Shaping a minibinder against a CheW-like domain

The starting design is a 77-residue minibinder that rests two helices against its target, a bacterial CheW-like domain-containing protein. All structures here come from modelling, and every effect on binding is a prediction drawn from those structures, not a measurement.

Target sequence: MPSRQYATFEVADQLFGVDVAQVQEVLRFHEYTRVPLAPTSVGGLFNLRGQVIDAVDLRVQLGLPPRDLNVPAMNVIVSVDDEWVSLLVDRIGEVIELDDEAFEPPPDTLAGAYRNLIVGTFKLQDRLMLALDARRAADTTVPVPAAQHA

Starting binder sequence: GPSKKELRRNARDIHRLIKDGGPEGEGLMKAVVMNKFGYSKKQTDEIFEREKEIDTENLSDDETTEKLFKIAKEILQ

This is the structural model for those sequences.
């Protein structure tokens, strides 16, 4: 049976996973340089051994409550199209191996932001893991709609 | 098997991964090492355990890398 290893992590008490093959490294908390003109999903920039890396705030991408800035985020560095991007997460989870046959499409009840970033789900024994599309999660070029006042 | 130069480069990378990721990142970093370098789970677990025996606070990164290289050479050969 084909299977795949997932790097898991938590954002706002929800469990996400990406293919381990996309992960370059994990970094503990890092101070970020704010980018005033960047989209709100960009948490900032930081230098990693001479390489400038965008830090993407997954809470913003997913429409979740903002991070508590007094609690350090963890950085999951992923490679997408030979470009390194940091995903800001709350906690690192376990690495788990899952059969491809257990993959399910996203439920119809997922919020629109989740639907754009989640490729599917896996039912674990005690919770659901949301398989994150690393390319879409790392992509901060999606326009934020100009606010017509709601 | 990996060349001597490759083993030394991998050891430098492992040292860096451990230093940057801290204890919380260890499980994921082991998986990254297995995926990138082709080491087995048993080999990777042993390398990480032996790394904890190195007194890295009193050694340079180069000195730590050299010790890790020798550890990896013993484990992989």
């Amino acid at each position: 049976m084909p299977s795949r290893q997932y790097a898991t992590f938590e954002v706002a008490d929800q469990l996400f996973g990406v293919d381990v093959a996309q992960v370059q490294e994990v970094l503990r908390f890092h101070e970020y340089t704010r980018v005033p003109l960047a989209p709100t999903s960009v948490g900032g920039l930081f230098n990693l051994r001479g390489q400038v890396i965008d830090a993407v705030d997954l809470r913003v991408q997913l429409g979740l409550p903002p991070r508590d800035l007094n609690v350090p985020a963890m950085n999951v560095i992923v490679s997408v199209d030979d470009e390194w991007v940091s995903l800001l997460v709350d906690r690192i989870g376990e690495v788990i191996e899952l059969d491809d046959e257990a993959f399910e499409p996203p439920p119809d009840t997922l919020a629109g932001a989740y639907r754009n970033l989640i490729v599917g789900t896996f039912k674990l024994q005690d919770r659901l893991m949301l398989a994150l599309d690393a390319r879409r999660a790392a992509d901060t070029t999606v326009p934020v709609p100009a606010a017509q006042h709601a | 098997g990996p060349s001597k130069k490759e083993l030394r480069r991998n050891a430098r990378d492992i040292h860096r991964l451990i230093k940057d990721g801290g204890p919380e990142g260890e499980g994921l970093m082991k998986a990254v090492v297995m995926n990138k370098f082709g080491y087995s789970k048993k080999q990777t677990d042993e390398i990480f355990e032996r790394e904890k025996e190195i007194d890295t606070e009193n050694l340079s990164d180069d000195e730590t890398t050299e010790k890790l290289f020798k550890i990896a050479k013993e484990i992989l050969q």

In the binder's first helix, R16 lies against target R49 and L17 against target E25. Binder D20 forms a salt bridge with target R49, while binder K19, D20 and G21 make backbone hydrogen bonds to target R28 or V26. In the second helix, L28 sits among target A7, V23, V26 and V95, with binder E24, M29, A31 and V32 touching the surface nearby. Each step alters the current lead, the best design so far, and its replacements are kept only if it ranks better.

What happens with L28F and A31S in the second helix? The design ranks far worse. Binder L28 and A31 both meet nonpolar target residues, sharing V95, and the variant cannot be placed reliably on the target. The ring may be too bulky or the serine too polar.

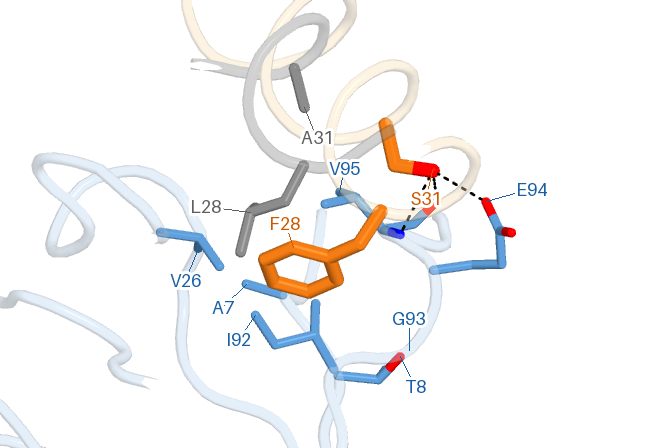
L28F and A31S near target A7, V26 and V95, with old side chains gray, new ones orange and target residues blue. Only one of the repeated predictions is pictured each time, with dashes for its possible hydrogen bonds; the discussion ignores those that don't recur across predictions.

How do E24L and K36Q fare? They rank far worse. Binder E24 rests on target M74, and binder K36 only grazes target Q24. Both replacements remove a charge from the second helix, but there is no dependable model of the new complex to explain the loss.

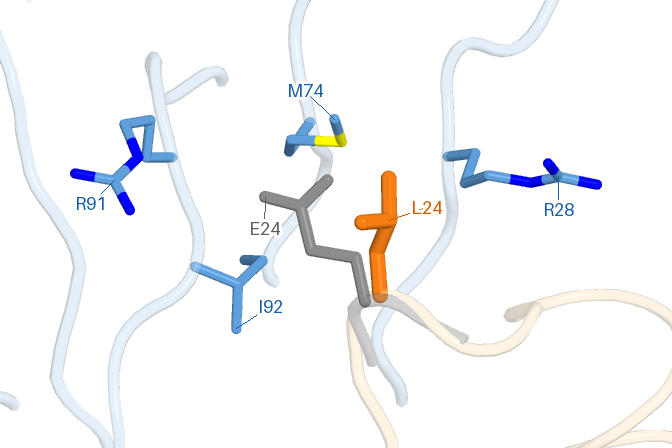
E24L beside target R28 and M74.

What does R16F do in the first helix? It ranks far better and becomes the current lead. Arginine puts a positive charge close to target R49, which is also positive. Phenylalanine keeps the contact, probably relieving repulsion while offering a flat face that suits an arginine neighbour. Binder D20 also gains contact with target E25.

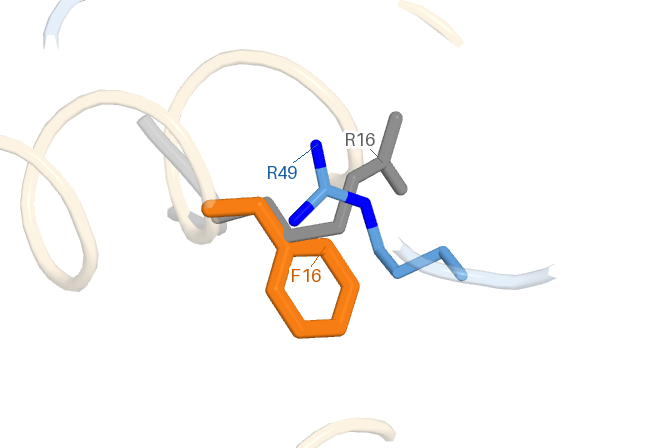
R16F beside target R49.

What follows from G22T and N35Y? The pair ranks far worse. Binder G22, in the loop between the helices, brushes target R28, and binder N35 lies on target A21. The variant finds no convincing placement, perhaps because the loop needs glycine's flexibility or the tyrosine lacks room.

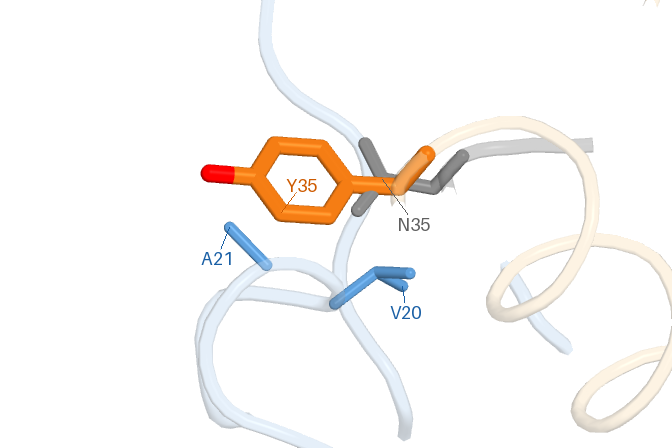
N35Y near target V20 and A21.

How does the first helix take D20I? This step ranks far worse. Binder D20 touches target E25 and L27, bonds to the backbone of target R28 and pairs with target R49. The new arrangement is uncertain, but isoleucine cannot form that salt bridge, a likely cost.

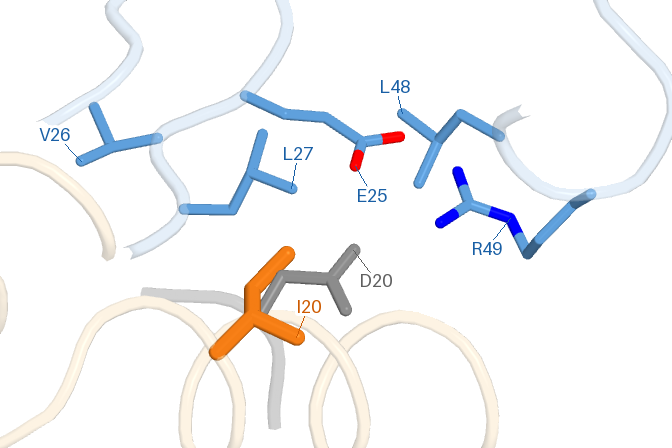
D20I among target E25, L27 and R49.

And D20Y at the same position? It too ranks far worse. Tyrosine keeps the contact with target L27 and the backbone bond to target R28, but the salt bridge goes, and binder M29 loses target E25 and V26. Both replacements suggest that pairing with R49 outweighs aspartate's closeness to the negative E25.

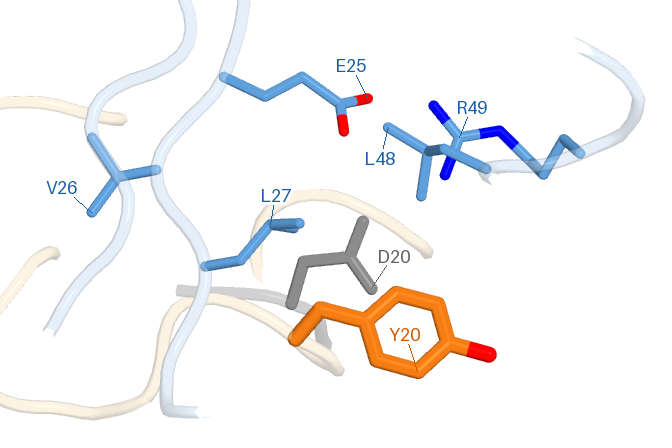
D20Y among target E25, L27 and R49.

What comes of G27Q and V32I in the second helix? The design ranks about the same, so the current lead stays. Binder Q27 reaches target E94 and bonds to the backbone of target V95, while binder I32 extends from target V23 to Q24 and E25. Losses may offset this: binder D20 and M29 stop packing against target E25, and binder G21 loses its bond to target V26.

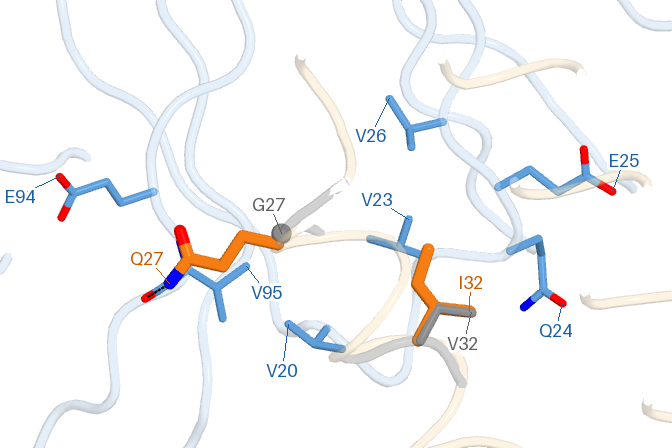
V32I and G27Q with target V23, Q24, E94 and V95.

Where do G22Y and V32A leave the design? It ranks far worse, with no trustworthy bound structure. Tyrosine could strain the binder's loop, and alanine offers less surface than valine to target V23, but the two effects cannot be separated.

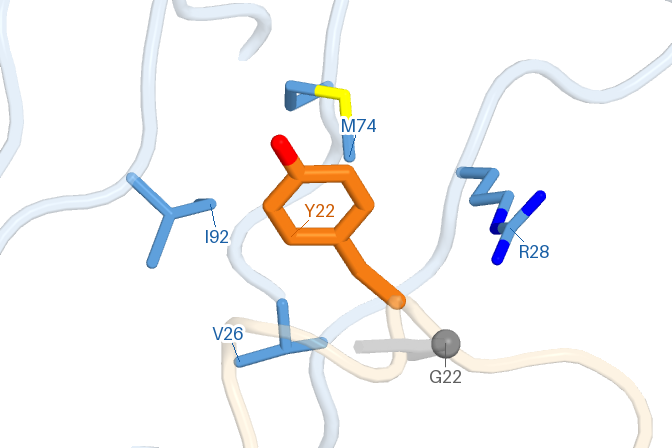
G22Y near target R28 and M74.

What about K19I with M29N? Together they rank far worse. In the current lead, binder K19 makes a backbone hydrogen bond to target R28, and binder M29 covers target E25 and V26. The variant's position is unresolved, so contacts cannot show which replacement is responsible.

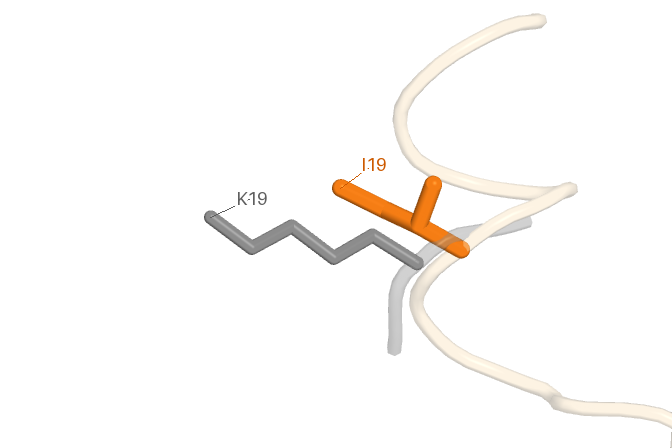
K19I, with the variant laid onto the earlier design's pose.

How do F16M and L17A compare with the current lead? They rank worse. These first-helix positions still touch target R49 and E25, respectively, though plausibly less snugly. Binder D20 gains a backbone bond to target R28 but stops packing against target E25, and the bond from binder G21 to target V26 disappears.

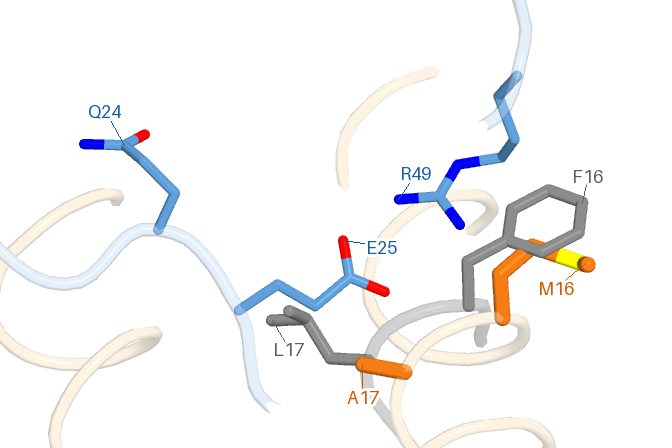
F16M and L17A with target Q24, E25 and R49.

What is the effect of L17M and L28I? The design ranks better, and both enter the current lead. Binder M17 stays on target E25, while binder I28 keeps target A7, V26 and V95 and trades V23 for I92. Isoleucine's branching may fit this nonpolar patch more closely, though either replacement could be responsible. The gain comes despite binder D20 no longer packing against target E25 and binder G21 losing its bond to target V26.

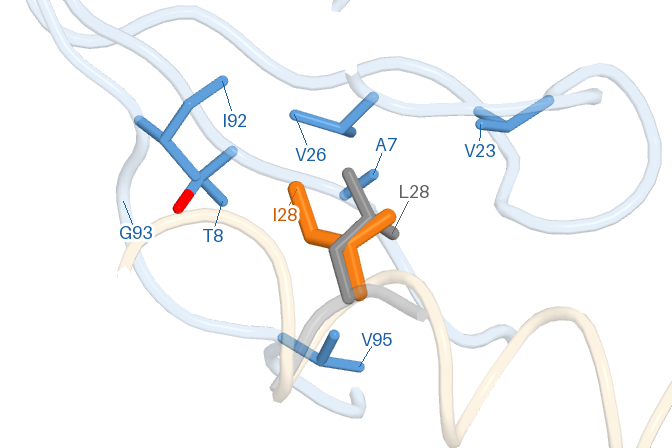
L28I among target A7, V23, V26, I92 and V95.

How does G21Q play out at the end of the first helix? It ranks far worse. Glycine only skims target V26, L27, R28 and M74, whereas glutamine presses on V26 and bonds to the backbone of L27. These added contacts do not explain the drop.

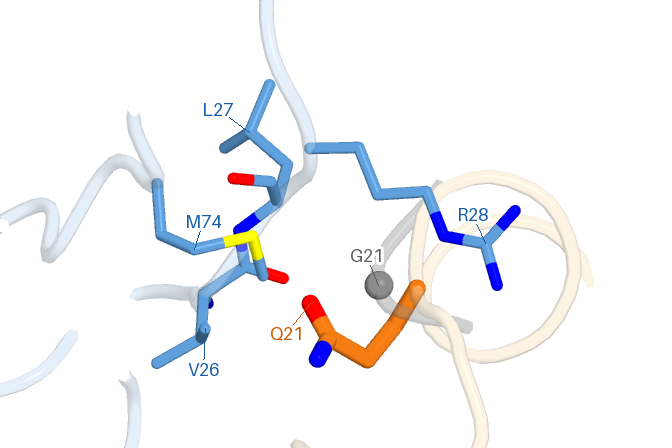
G21Q near target V26, L27 and R28.

What does G21E give? Again the design ranks far worse. Glutamate makes little contact with target V26 and R28, and binder K19 loses its bond to R28. Since neutral and charged side chains both suffer here, glycine's small size or backbone freedom probably matters.

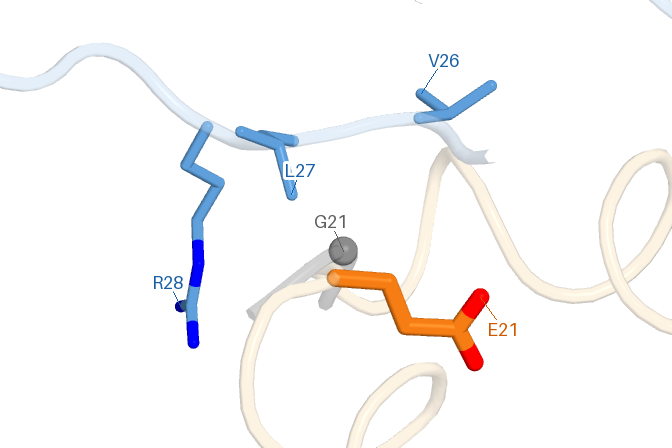
G21E near target V26, L27 and R28.

What if G21Y comes with M29V? The result ranks far worse and has no reliable placement. Valine shortens the binder side chain lying on target E25 and V26, which may contribute, but the outcome also fits a preference for glycine at binder position 21.

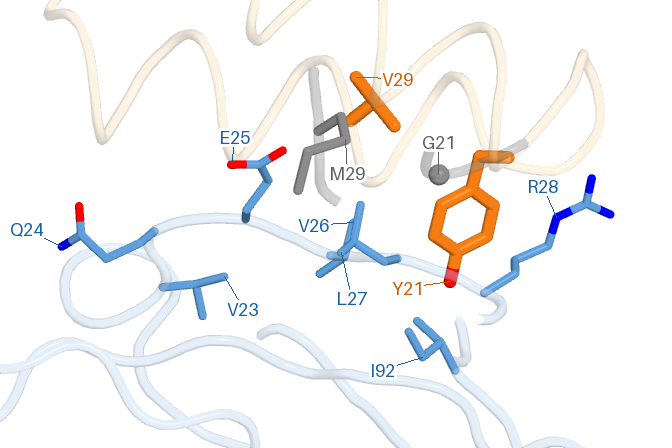
G21Y and M29V along target E25, V26, L27 and R28.

Where do R12A and G27E land? They rank about level with the current lead and are not kept. Alanine removes a first-helix positive charge near target R49. Binder E27 touches target E94 and bonds to the backbone of target V95, which glycine hardly reaches. Placing two glutamates together may cancel any benefit.

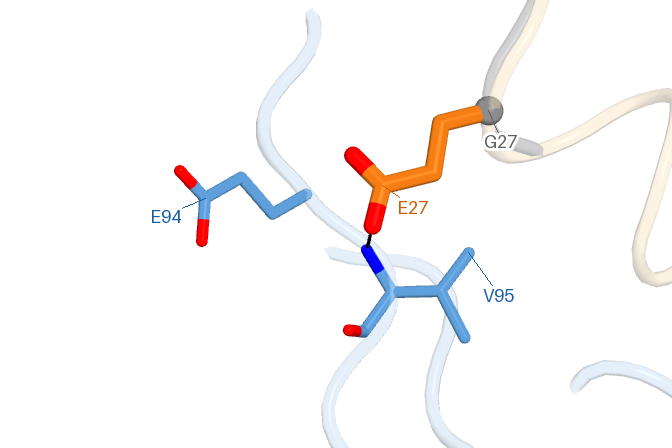
G27E beside target E94 and V95.

How does the second helix respond to V32K? The design ranks worse. Valine's packing against target V23 gives way to a hydrogen bond to that residue's backbone and contact with target Q24, which loses its bond to binder K36. Binder D20 and G21 regain their contacts with target E25 and V26, but a nonpolar side chain seems to suit this spot more.

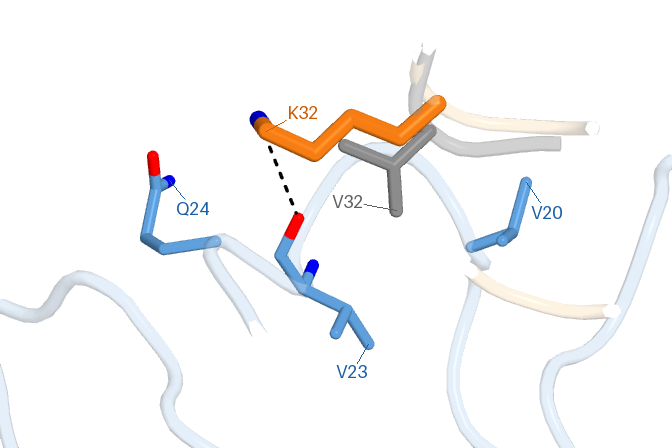
V32K near target V20, V23 and Q24.

What do G25A and V32I bring? The ranking is essentially unchanged, and neither is carried forward. Binder A25 rests on target V26, which glycine only brushes, binder I32 stays on target V23, and binder E24 picks up target M74. The extra contact yields no clear advantage.

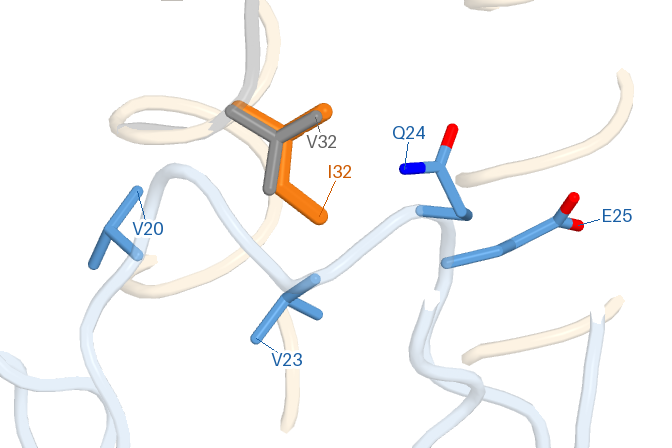
V32I near target V20, V23 and Q24.

And G25A paired with M29N? This step ranks better and becomes the current lead. Binder A25 again meets target V26. Binder N29 gives up methionine's contact with target E25 but stays on V26 and hydrogen bonds to its backbone, while binder D20 loses contact with target L27. Satisfying a strand's backbone may be the benefit, though neither replacement is tested alone. M29N ranks far worse alongside K19I in an earlier lead, so its context appears to matter.

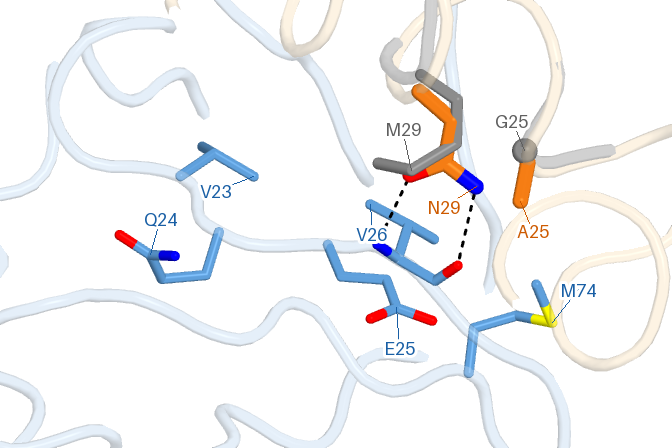
M29N and G25A with target E25, V26 and M74.

This design is the best overall and ranks far better than the start, with a confidently modelled interface. It carries R16F, L17M, G25A, L28I and M29N.

Final binder sequence: GPSKKELRRNARDIHFMIKDGGPEAEGINKAVVMNKFGYSKKQTDEIFEREKEIDTENLSDDETTEKLFKIAKEILQ

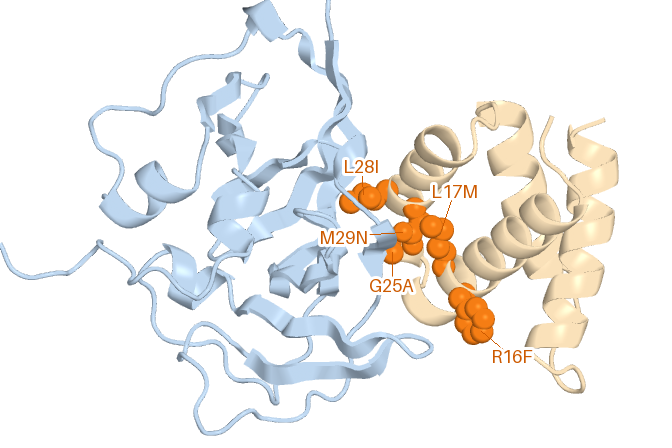
The whole final complex, with the target pale blue, the binder pale orange and side chains that differ from the start as orange spheres.

In the binder's first helix, the predictions favor an uncharged ring at position 16 and aspartate at 20, both facing target R49. Methionine at 17 covers target E25, and positions 19 and 20 hold target R28 through backbone hydrogen bonds. In the second helix, they favor a branched aliphatic residue at 28 for the patch of target A7, V26, I92 and V95, with alanine at 31 and valine or isoleucine at 32. Alanine at 25 together with asparagine at 29 suits target V26 and its backbone.

The predictions argue against a positive charge at binder positions 16 or 32, giving up the salt bridge at 20, and replacing the glycine at 21. A ring at 28 and larger residues at 22 also look risky, though they appear only in paired steps. Added contacts alone do not ensure stronger predicted binding.